# Designing a minibinder for a polymerase/histidinol phosphatase domain

The starting design is a 94-residue, four-helix minibinder set against a polymerase/histidinol phosphatase N-terminal domain-containing protein from Eubacteriales. All structures and outcomes here are model predictions, and none comes from an experiment.

Target sequence: MRPKITRLTPMKPDLHTHTTSSDGLLTPAELVALADKHRVTLLAVTDHDTFDGAAQLLGKPAPMPILQGVELSLRDMPGLHLLGYGRGTDTSLHRKVRALSQMRLGRARQMVEKLNALGYPLDYDEIAREAKGSVGRPHIARAMVSRGYVVDTREAFDRFLADGAPAYVAGERLSMAEALPLMRESGFVPVLAHPMELEKTGALLRHLLGFWQEQGLRGVEVYHPSAGRATPLLDLTARRMGFLVTGGSDFHGDGDRHGMVGCTAPMWARAADDVEKLLQAVEAAEIM

Starting binder: SLKKIEQMTILFQLVRQSGDKEKEKFAEKLEKEYEKAVEKAKKKGEPVDPDEIAKKILKKHYKEIEKFVEEIRNSDNLTEKQQELIEQYEKLMR

Computed backbone of the complex, before any changes:
Amino acid sequence: MRPKITRLTPMKPDLHTHTTSSDGLLTPAELVALADKHRVTLLAVTDHDTFDGAAQLLGKPAPMPILQGVELSLRDMPGLHLLGYGRGTDTSLHRKVRALSQMRLGRARQMVEKLNALGYPLDYDEIAREAKGSVGRPHIARAMVSRGYVVDTREAFDRFLADGAPAYVAGERLSMAEALPLMRESGFVPVLAHPMELEKTGALLRHLLGFWQEQGLRGVEVYHPSAGRATPLLDLTARRMGFLVTGGSDFHGDGDRHGMVGCTAPMWARAADDVEKLLQAVEAAEIM
Amino acid sequence: SLKKIEQMTILFQLVRQSGDKEKEKFAEKLEKEYEKAVEKAKKKGEPVDPDEIAKKILKKHYKEIEKFVEEIRNSDNLTEKQQELIEQYEKLMR
């Protein structure tokens, strides 16, 4: 008779993934199936600036637990991202994220419409075809140069498209100072995403972390492909400062540009303990 | 206040995204100067004032910083992200 042996399956979390609800190439269902194939034991769906990816999975059967998340793009610095983990599904954070998403849709089209109203006709759809993707202010500026409305792109920005100029439409993003209290009031645990993409210098990063901790930052994503050889030092720093420690692949499905789902789990020796602390913090935040 | 720390962080991102090796070496130089200044204050038993350290470094290198930011601003291939970095950098100068 074979004795019953407690299965010693290592915790294999992936708390940072993207779907077609933002810039990932797999649907939420396809992501779950791939995560199961890679034996992920806890999956968080953290699409950029939307809960729509996670919402497709919550309350449905899945081969592993699903943690609701989001990755906010903050306006303090491009590339500054704040992860949020929480169980509520109709919170102030959800409503704010949805409102920001609606404003962000058509930002470039609105700027073109402002230029048209100022007497500088442009065709948004033509600009969008030439951009071969998301239309930004540089595309509009080049279109203005092509039409002879300005001498160069510098003039286009100075007169029309820079922050504060007449055709400018704000890119609607929260600041860190706005996002941290909003997450707290909404029952979400805020975690700084991929800090090594933000700042490589340990001393500068430590100061930023201390400042944001005083504003309510609760965790740091240590186990991320961008940390590389800095992972041990980042781990030590985050723990000494009293942060929750997290990890994730930043999976997008776009070949080798980002990590494969589950890829950070092998190097994350304390994953089981760290995940337990995160889930306890999520439960405590919901009660409040 | 973190105003000068934020400004220095934005400068480093802007320079690194340029892809220009000379500008990247410059960012590394400023990072080392920051780390050295922090360690010097700690060895003296003085309080570390990160924003004042950053302010001194940015002021010391003002001309070269302005040169590099202007070169990026006038690039034919300026991206939306680079434009946002420049705008945020300039807001923090005032």

Binder helices 1 and 2 lie against the target's Leu204 and its neighbours, with helix 1 also reaching Met77. Helix 3 meets target Arg154, while helix 4 rests on target Pro78 and forms salt bridges with Arg137 and Asp163.

Each trial swaps binder residues in the parent, the best design so far, and is compared with it.

## Trial 1: p.Gln13Trp/p.Pro50Asn/p.Gln88Arg

Gln13 in helix 1 grazes target Met77, Pro78 and Leu198. Pro50 lies against target His207, and Gln88 against target Asp76. The predicted effect of these swaps on binding is strongly negative. No reliable binding mode emerges, so the responsible swap cannot be identified.

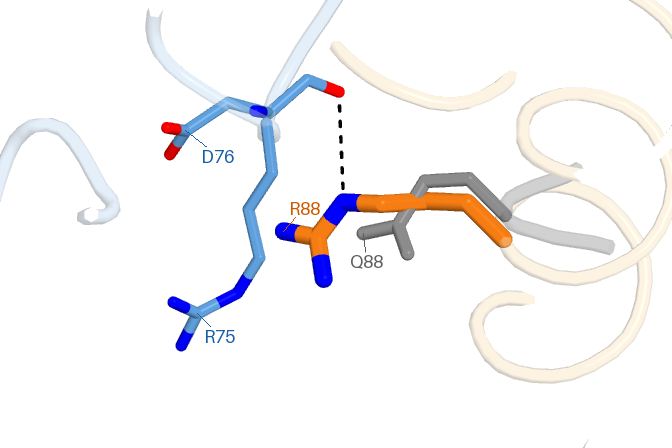
p.Gln88Arg near target Arg75 and Asp76, with the old side chain gray, the new one orange and target residues blue. In every panel, a dashed line is a polar contact in that particular model; some don't hold up in repeat predictions, and the text doesn't count them.

## Trial 2: p.Tyr34Phe/p.Glu35Trp/p.Asp76Thr

In helix 2, Tyr34 touches target Ala203 and Leu204, and Glu35 touches target Thr201. The binder's own Asp76, in a loop, has no lasting contact. If we introduce these swaps, we see much looser predicted binding. The binder cannot be placed with confidence, leaving no contacts to interpret.

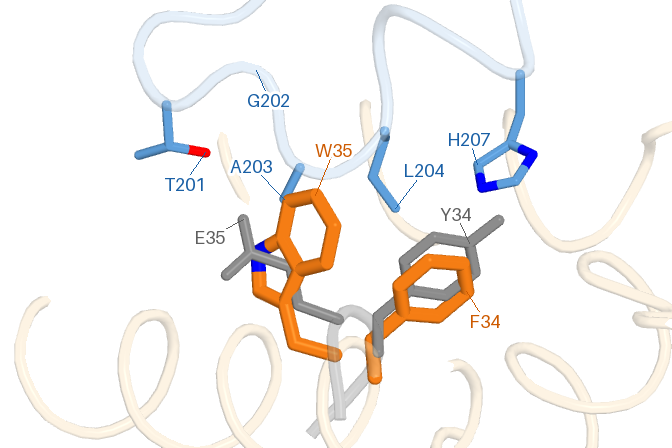
p.Tyr34Phe/p.Glu35Trp beside target Thr201, Ala203, Leu204 and His207.

## Trial 3: p.Asn74Ser

Asn74 in helix 3 hydrogen-bonds to target Arg154. With serine in place, the binder outperforms the parent in predicted binding, and the swap is carried forward. Ser74 keeps the bond, while binder Val38 gains contact with target His207 and binder Glu31 and Arg73 lose some packing. The shorter polar side chain may let the binder settle more favorably.

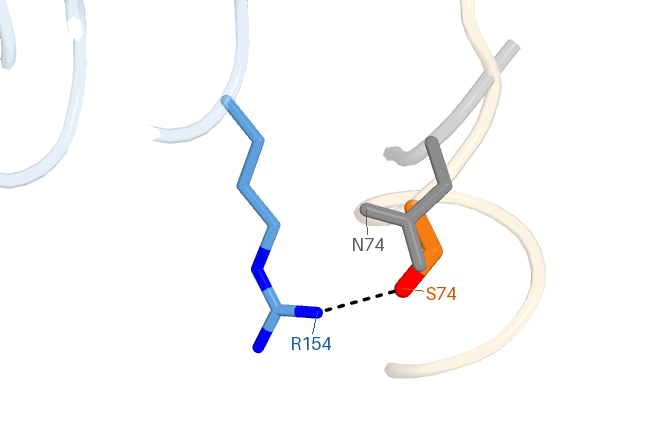
p.Asn74Ser beside target Arg154.

## Trial 4: p.Phe12Asp

Phe12 in helix 1 rests on target Leu204. Should aspartate be adopted, the target is expected to be held far more weakly. The model finds no dependable arrangement for the pair. A short, charged side chain probably cannot replace the ring's hydrophobic cover, and nearby target Glu199 may repel it.

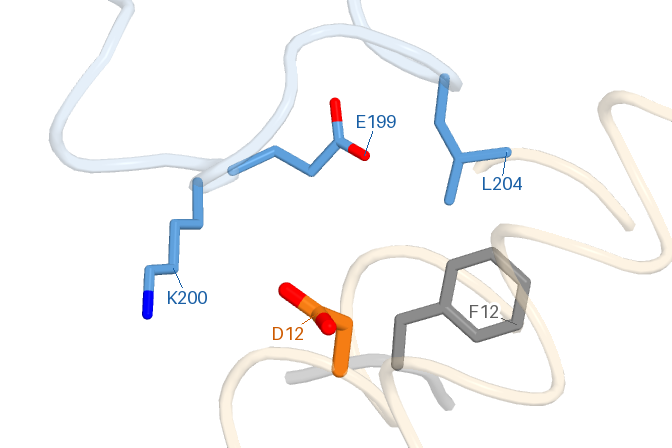
p.Phe12Asp near target Glu199, Lys200 and Leu204.

## Trial 5: p.Lys91Glu

Lys91 in helix 4 forms a salt bridge with target Asp163. The computed effect of this swap on binding is sharply negative. Glu91 now sits close to the same aspartate, so turning attraction into repulsion is the likely cause.

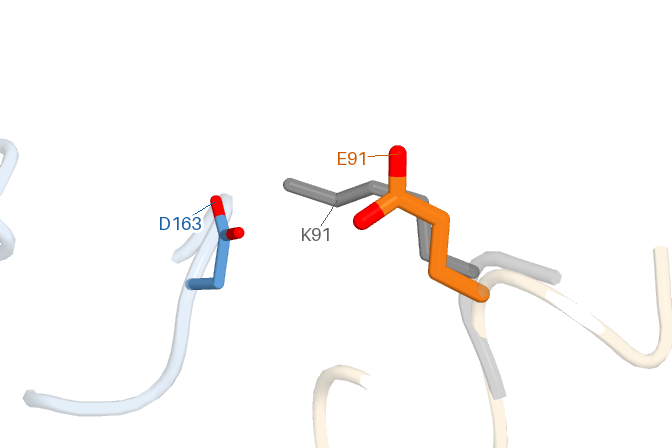
p.Lys91Glu beside target Asp163.

## Trial 6: p.Lys81Phe

Lys81 in helix 4 leans on target Pro78. If we introduce phenylalanine, we see tighter predicted binding, and this design becomes the parent. Phe81 covers both Pro78 and Gly79 of the target loop, and binder Gln13 and Glu31 add contacts elsewhere. A flat ring probably suits this uncharged surface better than a flexible, charged chain.

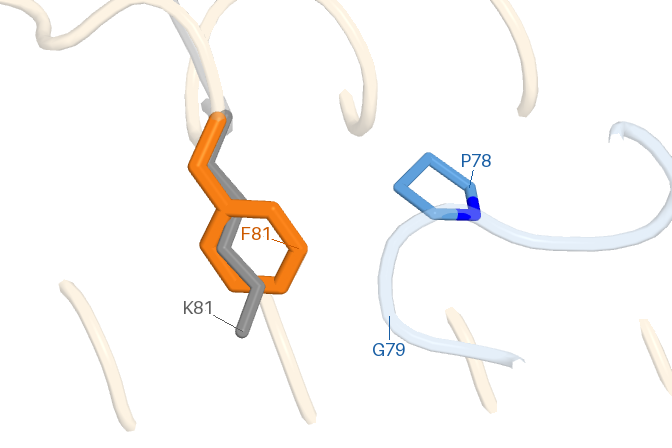
p.Lys81Phe beside target Pro78 and Gly79.

## Trial 7: p.Arg16Met/p.Ser74Arg/p.Leu85Val

Arg16 in helix 1 hydrogen-bonds to the backbone of target Glu197 and lies against the like-charged Lys200. Ser74 bonds to target Arg154, and Leu85 touches target Pro78. With these swaps in place, the binder falls far below the parent in predicted binding. Its position is uncertain. Methionine cannot make arginine's hydrogen bond, and Arg74 would face another positive charge, but neither effect is isolated.

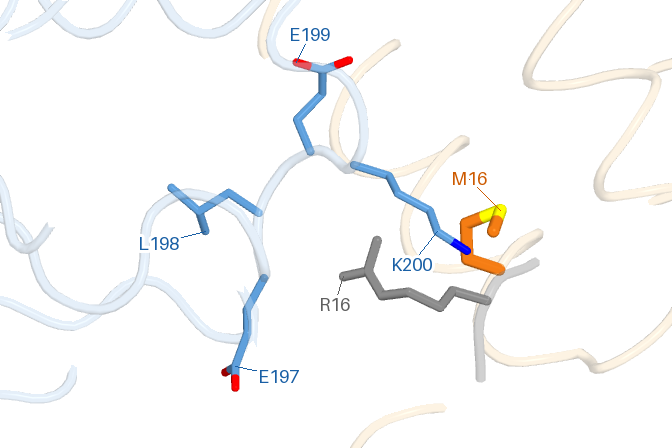
p.Arg16Met near target Glu197, Leu198, Glu199 and Lys200.

## Trial 8: p.Leu85Asn

Leu85 in helix 4 sits against target Pro78. Should asparagine be adopted, the modelled hold on the target is much weaker. Asn85 still reaches the proline, so lost contact at this position is not the explanation. A polar amide is probably a poor partner for the nonpolar ring.

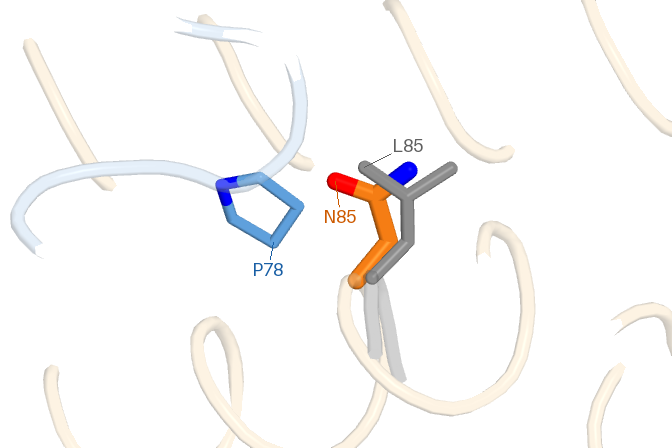
p.Leu85Asn beside target Pro78.

## Trial 9: p.Leu92Tyr

Leu92 in helix 4 has no consistent contact with the target. The predicted effect of tyrosine on binding is negative. Tyr92 does add a hydrogen bond to the backbone of target Asp76, so the contacts leave the decline unexplained.

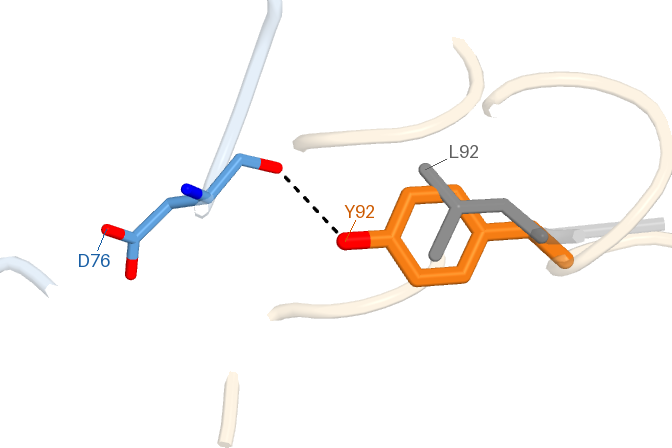
p.Leu92Tyr beside target Asp76.

## Trial 10: p.Glu31Val

Glu31 in helix 2 touches and hydrogen-bonds to target Thr201, close to the like-charged Glu199. If we introduce valine, we see looser computed binding. Val31 still touches the threonine but cannot bond to it, and the binder's Asp76 loses a backbone bond to target Thr153. These bonds may be worth more than the relief from repulsion.

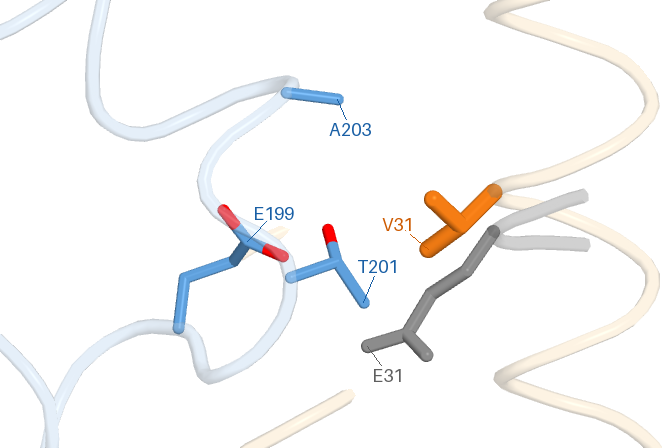
p.Glu31Val near target Glu199, Thr201 and Ala203.

## Trial 11: p.Ile5Val/p.Tyr34Phe/p.Glu66Met

Ile5 in helix 1 touches target Leu204 and Leu208. Tyr34 lies against target Ala203, Leu204 and His207, hydrogen-bonding to the histidine, while Glu66 in helix 3 has no regular target contact. With these swaps in place, the binder is predicted to outperform the parent, and all are kept.

Val5 retains both leucines, Phe34 keeps only its packing against Leu204 and His207, and Met66 stays off the interface. The contacts do not account for the gain. Phe34 also appeared in trial 2, which suggests the trouble there involved its companion swaps.

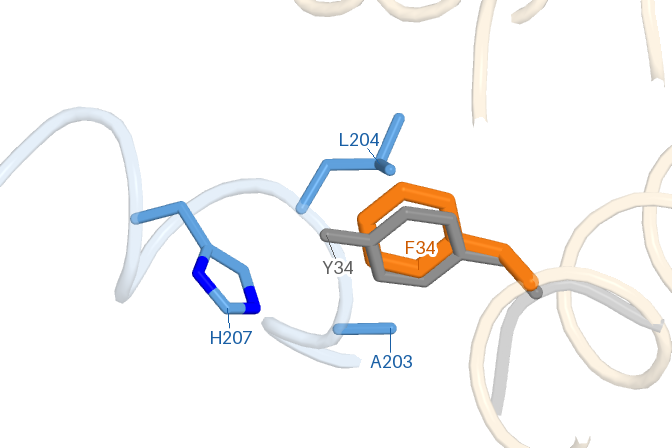
p.Tyr34Phe beside target Ala203, Leu204 and His207.

## Trial 12: p.Ile10Val/p.Gln13Glu/p.Arg73Trp

Ile10 touches target Met77, and Gln13 touches target Leu198 while bonding to the backbone of Pro78. Arg73 in helix 3 lies against the like-charged target Arg154. Should these swaps be adopted, the target is predicted to be held much more weakly. No convincing complex forms. Glutamate lacks glutamine's hydrogen-bond donor and brings negative charge near target Glu197, though its share of the loss is unknown.

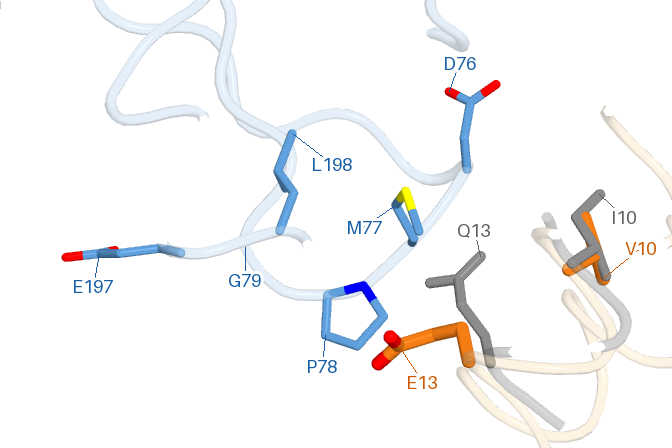
p.Ile10Val/p.Gln13Glu near target Met77, Pro78, Glu197 and Leu198.

## Trial 13: p.Phe12Leu/p.Glu35Tyr/p.Lys91Gln

Phe12 contacts target Glu199 and Leu204, Glu35 contacts target Ala203, and Lys91 pairs with target Asp163. The modelled effect of these swaps on binding is strongly negative. Leu12 and Gln91 only brush their partners, Tyr35 has no stable contact, and binder Arg16 loses its bond to target Glu197. Poorer packing and the missing salt bridge may both contribute, consistent with trials 4 and 5.

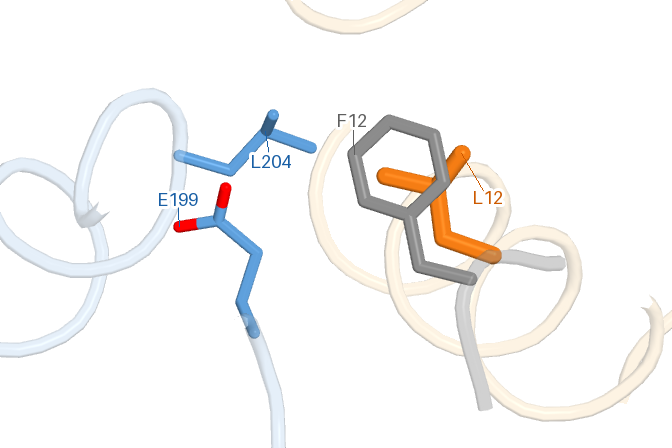
p.Phe12Leu beside target Glu199 and Leu204.

## Trial 14: p.Leu2Met/p.Glu6Met/p.Ile10Val

Leu2, just before helix 1, touches target His207, Leu208 and Phe211. Glu6 and Ile10 both touch target Met77, with Glu6 close to the like-charged target Asp76. If we introduce these swaps, we see tighter predicted binding, and they pass into the parent.

Met2 and Val10 keep their predecessors' partners, while Met6 stays on Met77 and extends to target Leu208 and Trp212. Trading repulsion for hydrophobic packing is a plausible reason, although no swap is tested alone.

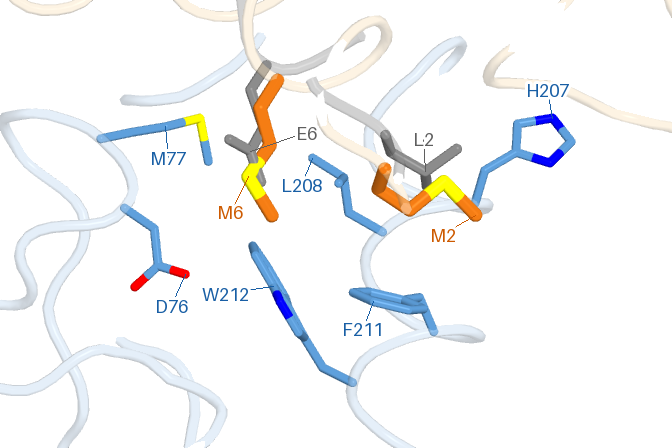
p.Leu2Met/p.Glu6Met near target Asp76, Met77, Leu208, Phe211 and Trp212.

## Trial 15: p.Phe12Asn/p.Glu80Val/p.Gln83Ser

Phe12 covers target Leu204. In helix 4, Glu80 touches target Pro138 and holds Arg137 through a salt bridge and a bond to its backbone, while Gln83 touches target Phe157. With these swaps in place, the binder underperforms the parent in computed binding. Asn12 scarcely reaches Leu204, Val80 keeps only Pro138, and Ser83 remains on Phe157. The lost packing, the lost arginine pairing or both could be responsible.

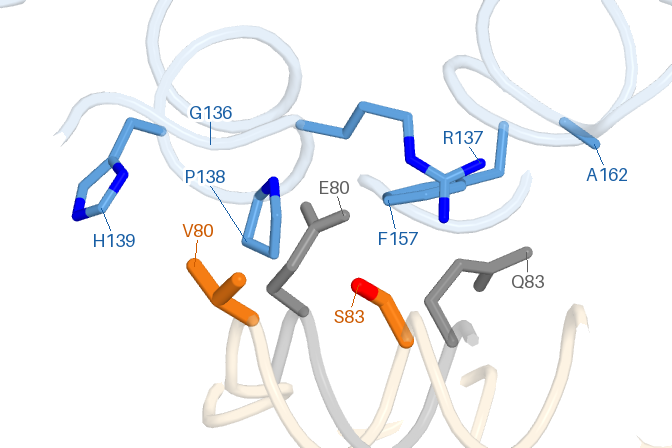
p.Glu80Val/p.Gln83Ser near target Arg137, Pro138 and Phe157.

## Trial 16: p.Met8Phe/p.Arg16Lys/p.Ser74Leu

Met8 in helix 1 touches target Leu204. Arg16 bonds to the backbone of target Glu197, and Ser74 to target Arg154. Should these swaps be adopted, the expected hold on the target is far weaker. Lys16 and Leu74 both lose the hydrogen bonds. Phe8 sits on Leu204 while binder Phe12 shifts from it to target Lys200, so crowding may also play a part.

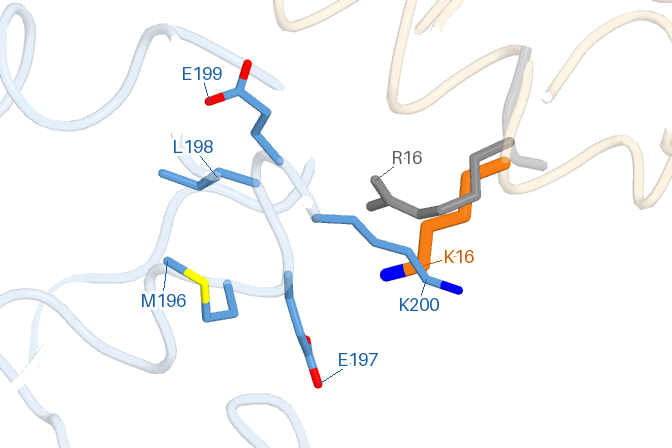
p.Arg16Lys near target Glu197, Leu198, Glu199 and Lys200.

## The resulting design

The best design overall comes from trial 14 and carries p.Leu2Met/p.Ile5Val/p.Glu6Met/p.Ile10Val/p.Tyr34Phe/p.Glu66Met/p.Asn74Ser/p.Lys81Phe. It is predicted to bind far better than the starting design, with a confidently modelled interface.

Final binder: SMKKVMQMTVLFQLVRQSGDKEKEKFAEKLEKEFEKAVEKAKKKGEPVDPDEIAKKILKKHYKEIMKFVEEIRSSDNLTEFQQELIEQYEKLMR

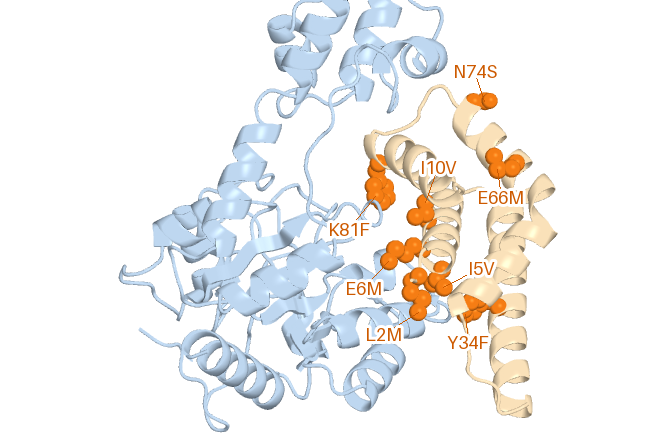
The whole final complex, with the target pale blue, the binder pale orange and side chains that differ from the start as orange spheres.

## What the target wants

The predictions favor hydrophobic cover over target Met77, Leu204, Leu208, Phe211 and Trp212, supplied by binder positions 2, 5, 6, 8, 10, 12 and 34. Every design that replaces Phe12 fares worse, while the support for Met6 and Phe34 comes only from combined swaps. Over target Pro78 and Gly79, the favored binder residues are an aromatic at 81 and a nonpolar leucine at 85.

Around these patches, the models prefer specific polar partners: Lys91 for target Asp163, a small Ser74 for target Arg154, and Glu31 for target Thr201. Binder Gln13, Arg16 and Glu80 also look worth keeping, though none is changed alone.

The predictions argue against acids at binder positions 12 and 91, a polar amide at 85, and giving up established hydrogen bonds for nonpolar contact. As Tyr92 shows, an added hydrogen bond does not by itself improve predicted binding.